# Mutational analysis of a minibinder against RhaS

The target is the HTH-type transcriptional activator RhaS from Pirellulaceae.

Target sequence: MASHDTDRRSAPVPESMSASGLWVFESRHDEAFFMHVTEHRFPKLLYLREGRGQIAADWPPGVPDASHCVSGDCVLVPAGMPHRVVDDPRHPISLYGLALDPQKLAPCAELDAMLPVGKLSQQRVSLLNIEGRLRRLLYLVSQKSPATTLSSLAGAMEIFAQLALAAGASADSSAASPQATEPTLRRDAIDEYLTWLDSNFFEPLCVDDAAQACSMSRRKFTNDFREKTGTTWLVYLNRRRIEHAKQLLRDSEAKVTSIAFQSGFEELSTFYRTFKRATGLKPLDYRSRYSP

Starting binder sequence: MVKIEILAFPLTDSEREKLESSPLFPEFSDDEDVDLVATVEDAESLKNFFNVLLDIMSSSRFSSLRLRISLDGEDDEELREVISDFRSSFL

Predicted starting complex, target first:
């Protein structure tokens, strides 16, 4: 046992990394993986793609600790918490990470205090599509253009915002009243999904994942979704995407193709057809009519 | 011996130029998951290479770097310390 060696390492984060305020990474470990205890002045989200192990730390009582993590698990390590990643050598970890310095990107120091602590629930990880969002961030950040940089900032902030909103609904008021007026206790899985979808429509989504997030077969999900909303999942999704595209057309000079992509459409022909059906106008005609 | 494999997708021209201009002169890989490979045998060279990687991660408001680090000969305590210090920067 090298107790003093594992506890003494609190290497400072290089100032250049924290100066950006945001960074995303992937780390693939081998069987001999080792690291010392570290701590940072910023929170981190760690998503285990493969392998198993733990994020070793003195997790607070009542927090879902990360003493046993497997592929698909996601852990939030708060600012200032000494920790280290410990792999099962027979199943080395591969992970994505996202770090945010709230003082660089959010002037309110309370942002990191609003984030959940420890291992996130599997339903939240699935509904937020953490893996897909992190993969997209890794791609967008590597493009290094002003537009993809802005999209990356928005995407990363949205992950943390969604985590903060979810923590506020259940954990932020845990000391005061877990039962304080939150209607999600009374809502079915479709209602929870719809709330999430209204804030996540721009992601690459598929109906099979939506059904799985609701613990339903595809057939049951399709039926229940239409009963609840009056439309199919795809029609609902595209309607929300079109509302976002309308906002971007009014409020920016962005190219129509960029707007289609930013709204979540993967095929331009689908965007033009759906936009015309919803508004009666081609996108550029809509811009001409409604832009200030 | 430490093997560092860059897994970034895609690696930008700027990131490639920084890696190619480093004193270690990494090799390009034909593995579909790995773009570059650097092999480093001493701690000073490894520290310098990690400093290049950290500079890449901080070269704009956002950075990404996807990597795998392998240590051959686990008895080299100095190399293990350098690897651990680097991992402490982000894990």

All structures and changes in binding described here are computational predictions, not measurements.

## The loop before strand 3

S60R is predicted to bind more strongly than the starting design. The binder's serine only grazes target S20, whereas the arginine forms a main-chain hydrogen bond with target A19. Binder R61 also gains a backbone bond to target S20 and binder P10 meets target K144, although binder L7 leaves target R28. The added backbone pairing probably outweighs the cost of a positive charge near K144. This mutant becomes the current lead.

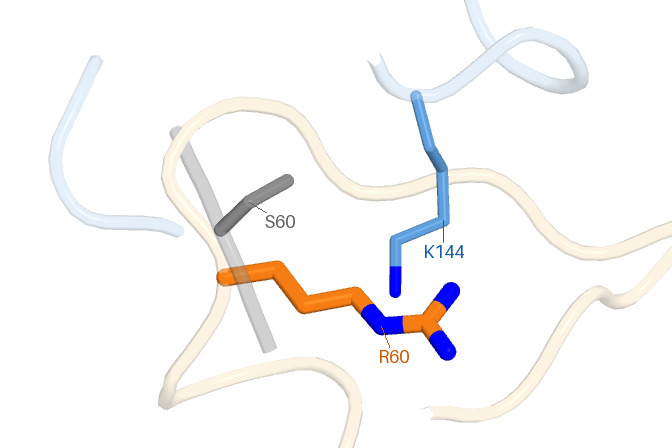
S60R near target K144, with the old side chain in gray, the new one in orange and the target residue in blue. These views use one predicted model apiece and draw its polar contacts as dashes; the text goes by what most predictions agree on, which may be fewer bonds.

## Helix 3, strand 3 and the neighbouring loops

With D85E+R87S+S89T in place, the target is expected to be engaged far less well than by the current lead, and no reliable binding mode emerges. In the lead's helix 3, D85 has no steady partner, R87 rests on target F33 and bonds to the backbone of F34, and S89 touches target P14. Losing the long arginine is a plausible cause, but its effect is not isolated.

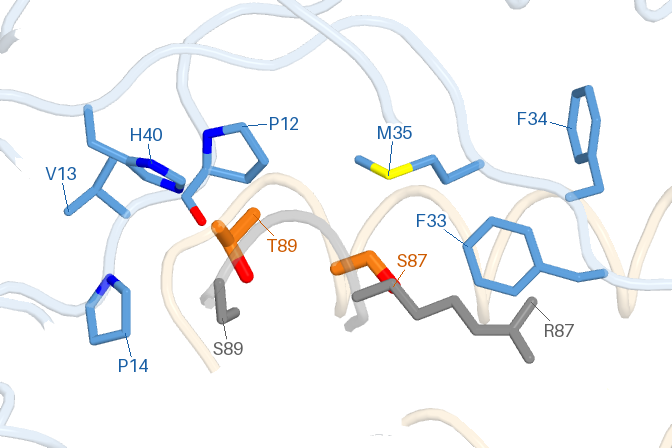
S89T and R87S, laid onto the earlier pose, near target P14, F33 and F34.

Predicted affinity after R66M+L67I+L71F stands far below that of the current lead, and the binder's placement becomes uncertain. In strand 3 of the lead, R66 forms a salt bridge with target E26 and lies against L138, L67 pairs its backbone with target E26 and R28, and L71 just reaches target D30. Methionine cannot keep the salt bridge, which may explain part of the loss.

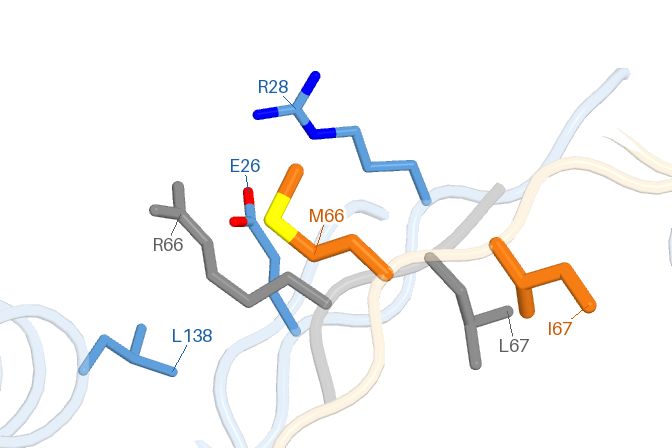
R66M and L67I beside target E26, R28 and L138.

If P10E+F62N+S84D+S89F is made, binding is expected to be much poorer, with no well-defined complex. Binder F62 normally sits among target L22, W23, V24, V141, S152, L153 and A156, a largely hydrophobic pocket that should suit asparagine badly. The other mutations may contribute, since binder P10 touches target S142 and K144, binder S84 contacts F34 and H36, and binder S89 meets P14.

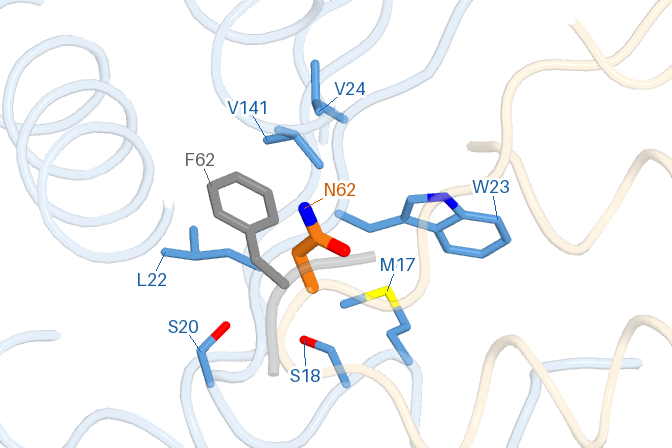
F62N, laid onto the earlier pose, among target L22, W23, V24 and V141.

The R66G mutant is modelled as a far worse binder than the current lead and cannot be placed reliably. This single mutation removes the side chain that pairs with target E26 and covers L138. Any relief of repulsion from target R28 appears insufficient to compensate. Glycine may also loosen this part of the strand, so the loss need not reflect charge alone.

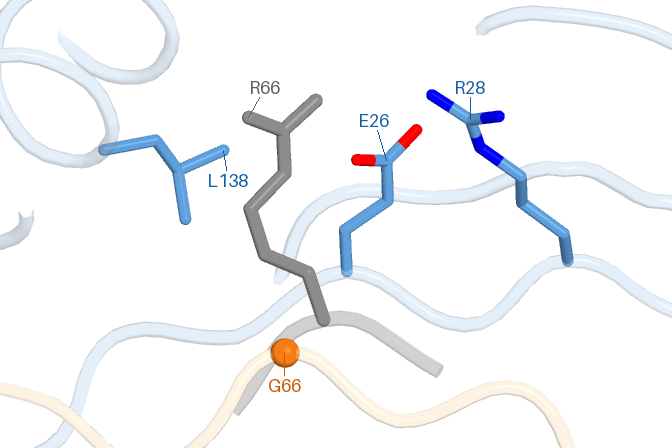
R66G, laid onto the earlier pose, with target E26, R28 and L138.

The prediction for L91A places it far below the current lead, without a dependable pose. The binder's terminal leucine nestles among target F25, F33, M35 and L95, while its backbone bonds to target K44 and H83. Alanine offers much less hydrophobic surface, and in this sequence background nothing seems to make up the difference.

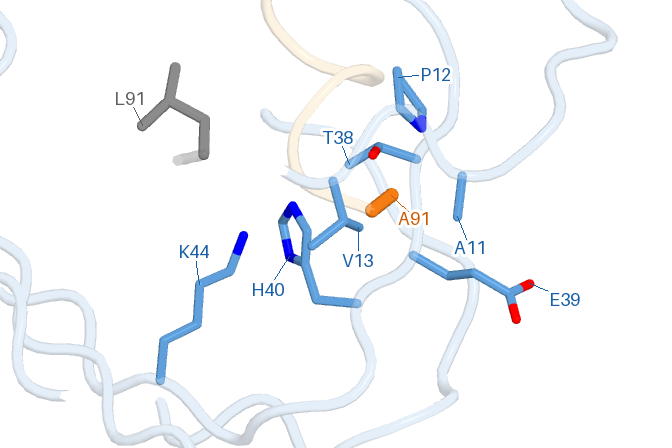
L91A, laid onto the earlier pose, near target T38, H40 and K44.

Against the current lead, S64N is predicted to be far weaker, and its position on the target is unresolved. Binder S64 lies in strand 3, against target V24 and V141. A larger polar amide may fit poorly between these two valines, where serine takes up little room.

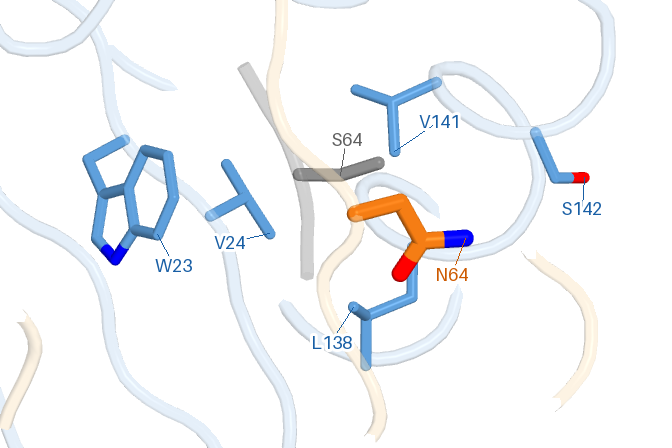
S64N beside target W23, V24 and V141.

With L65G+R66K+E78R+L91Y in place, modelled engagement is far worse than for the current lead, and no convincing complex forms. In the lead, L65 pairs its backbone with target V24 and E26, while E78 has no steady contact. Glycine could weaken that pairing, lysine could alter the salt bridge to target E26, and tyrosine could crowd the hydrophobic site around target F25. These possibilities cannot be separated.

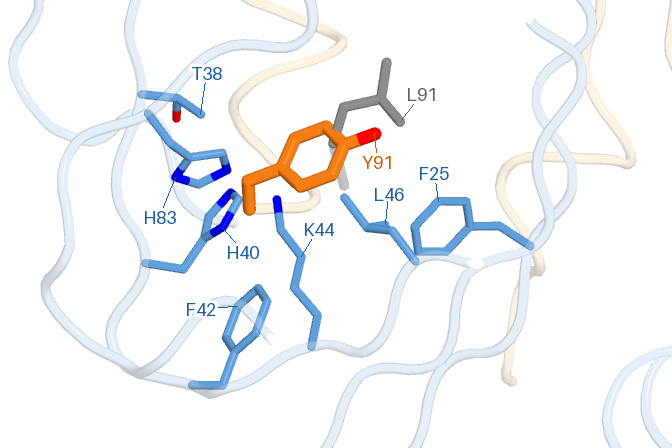
L91Y, laid onto the earlier pose, near target F25, K44, L46 and H83.

Computed affinity after P10D+L54M+R60M falls far below that of the current lead, leaving the binding mode uncertain. In the lead, P10 rests against target S142 and K144, L54 skims target P14, and R60 bonds to target A19 through its backbone. Both charge changes might seem to suit the positive K144, so the contacts do not readily explain the result.

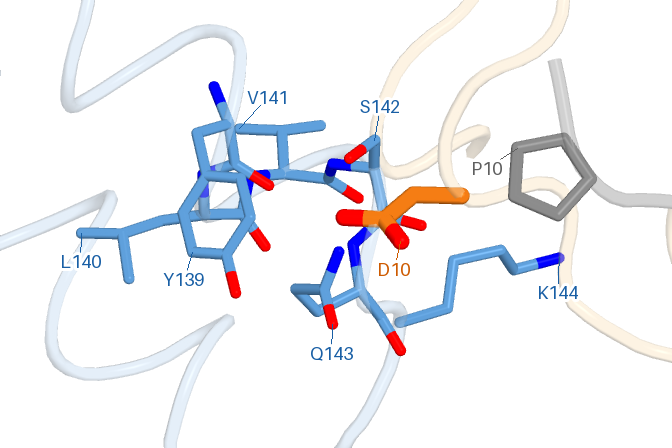
P10D, laid onto the earlier pose, near target S142, Q143 and K144.

## The entry to strand 3

If D33E+R61E+S63G is made, binding is expected to be better than that of the current lead. Binder G63 gives up the serine's contacts with target M17 and W23, but its backbone now pairs with target L22 as well as V24. Binder E61 keeps the backbone bonds to target S20 and loses the one to S18, while position 33 has no steady contact before or after. Extended strand pairing is a plausible source of the gain, although no mutation is tested alone. All three are carried forward.

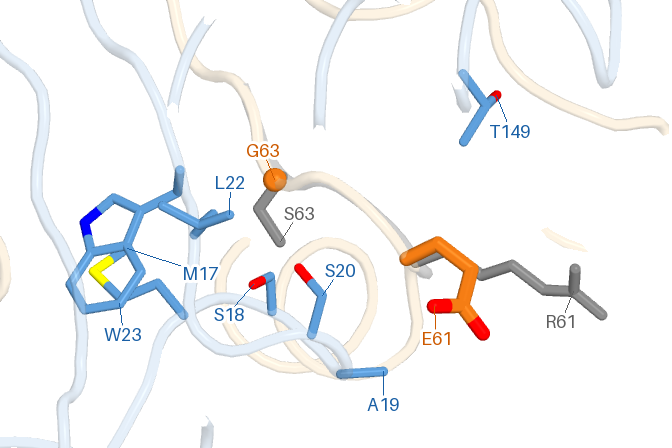
R61E and S63G alongside target M17, S18, S20, L22 and W23.

The G63K mutant is predicted to be a far worse binder than this new lead, with no trustworthy pose. Binder G63 lies close against the target strand, bonded to L22 and V24. Since both serine and glycine are accommodated here, the likely difficulty is the length or charge of lysine.

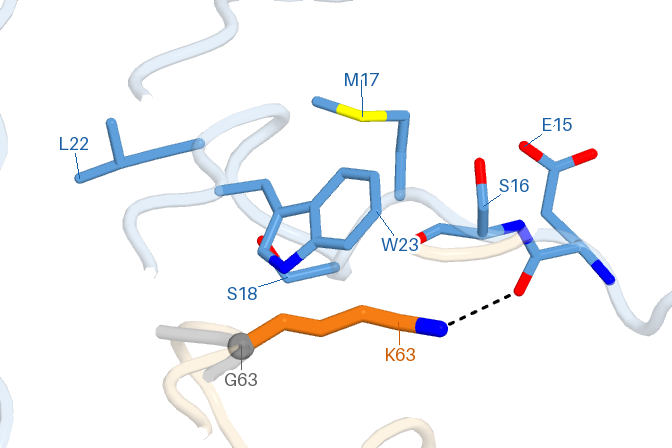
G63K near target M17, L22 and W23.

## Helix 3 and the C-terminal tail

The calculation places F9M+R80K+F90Y below the current lead. Binder K80 loses the arginine's contact with target F34, and binder Y90 keeps target F25 but exchanges M17 for W23. The backbone bond from binder S88 to target H40 also disappears, while position 9 makes no steady contact in either form. A looser hold by helix 3 and the tail may account for the decline.

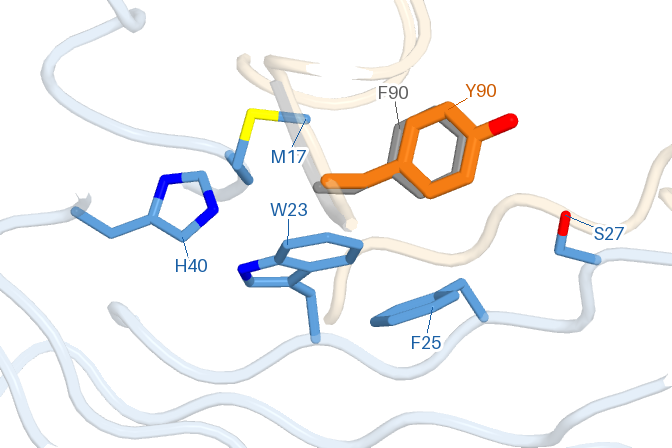
F90Y among target M17, W23 and F25.

L11M+M57I+S84G+S88L is predicted to be far weaker than the current lead and finds no settled position. In the lead, L11 bonds through its backbone to target K144, M57 touches target M17, S84 contacts target F34 and H36, and the S88 backbone bonds to target T38 and H40. A branched residue in helix 2 or extra bulk at position 88 could disturb the fit, but no single cause can be assigned.

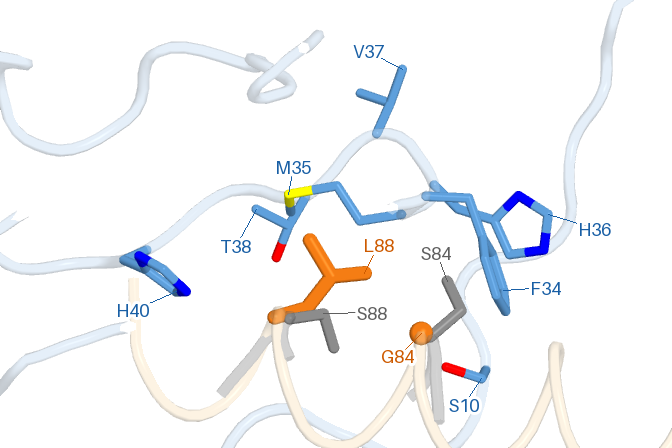
S88L and S84G, laid onto the earlier pose, near target F34, H36, T38 and H40.

With F9M+L67F+S84G+L91A in place, the target is predicted to be engaged better than by the current lead. Binder F67 keeps the backbone pairing with target E26 and R28 and adds packing against S27. G84 only brushes target F34, M35 and H36, and M9 has no steady partner. A91 retains target L95 but trades the leucine's other contacts for packing against L46 and a backbone bond to H29. Elsewhere, binder S58, F62 and D85 gain contacts with target M17, L137 and A11, respectively, while binder S88 loses its bond to H40.

L91A is strongly unfavourable alone in an earlier lead, so its effect appears to depend on context. The accompanying mutations may let the smaller terminus settle differently, though none can be credited individually. This mutant becomes the current lead.

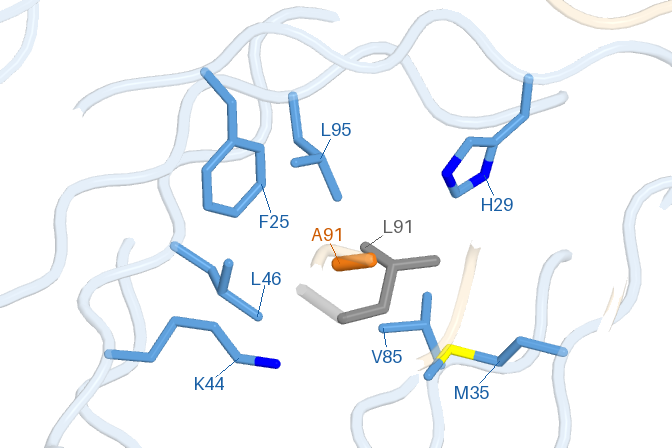
L91A among target F25, H29, L46 and L95.

## Helix 2 and the outer loops

Predicted affinity after P10N stands about level with that of the current lead. Asparagine preserves the proline's contacts with target S142 and K144 and adds a hydrogen bond to the S142 backbone, while binder E81 loses its packing against target R8. The changes may offset one another, and the lead keeps proline.

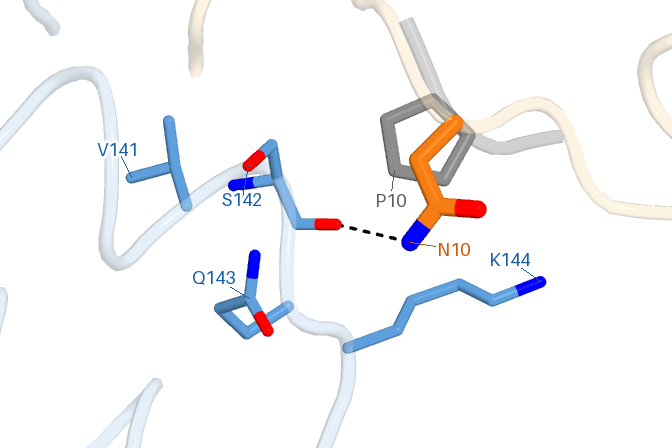
P10N beside target S142 and K144.

If S58T+S64N+I83R is made, binding is expected to be far poorer, and no reliable arrangement is found. In the current lead, S58 touches target M17 and pairs with the A19 backbone, S64 meets target V141, and I83 lies against target F34. S64N, already damaging alone, may be sufficient, although branching at 58 and charge at 83 could add to the loss.

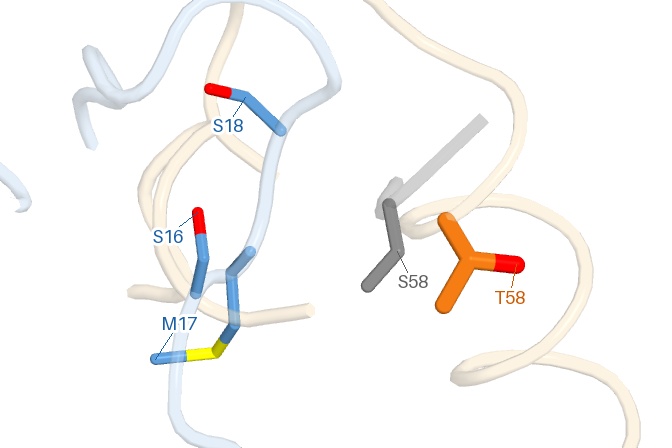
S58T, laid onto the earlier pose, near target S16, M17 and S18.

The E33H mutant is modelled as about as good a binder as the current lead. In that lead, binder E33 has come to form a salt bridge with target R28, whereas histidine makes no steady contact. Binder F62 meanwhile gains contact with target W23. The salt bridge therefore seems dispensable, but the mutation brings no clear benefit and is not kept.

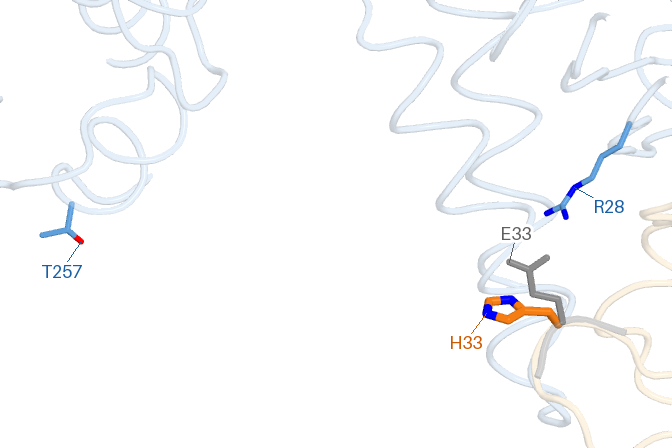
E33H near target R28 and T257.

## The resulting interface

The best design carries F9M+D33E+S60R+R61E+S63G+L67F+S84G+L91A. It is predicted to bind far better than the starting design, with a confidently modelled interface.

Final binder sequence: MVKIEILAMPLTDSEREKLESSPLFPEFSDDEEVDLVATVEDAESLKNFFNVLLDIMSSREFGSLRFRISLDGEDDEELREVIGDFRSSFA

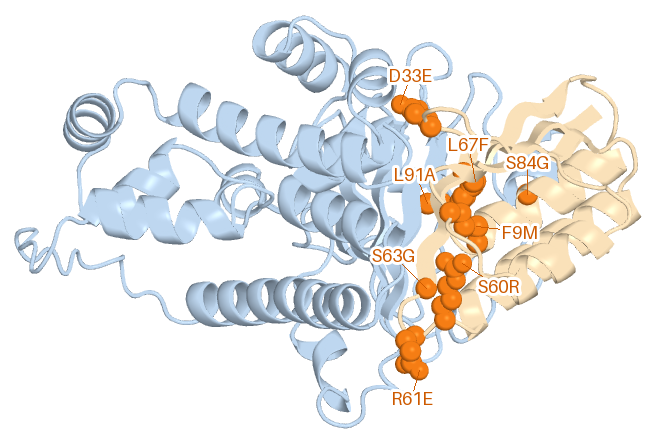
The whole final complex, with the target in pale blue, the binder in pale orange and side chains that differ from the start as orange spheres.

The predictions favour a binder whose residues 58 to 67 make extensive backbone bonds along target A19 to R28. Within this stretch they favour arginine over serine at 60, a large hydrophobic residue at 62 for the pocket around target L22, V141 and L153, and small residues at 63 and 64. Arginine at 66 suits target E26 and L138. Single mutations support the choices at 60, 63, 64 and 66, whereas the case for phenylalanine at 62 and 67 rests on contacts and combined mutants.

Helix 3 and the tail supply a second surface. Here the predictions tentatively favour keeping binder R80, I83 and R87, whose hydrocarbon portions can cover target F33 or F34, and the aromatic F90 against target M17 and F25. Position 91 appears to suit a nonpolar side chain, with alanine favoured only alongside other mutations. Binder positions 10 and 33 allow some variation. The clearest changes to avoid are lysine at 63, asparagine at 64, glycine at 66 and shortening L91 in isolation.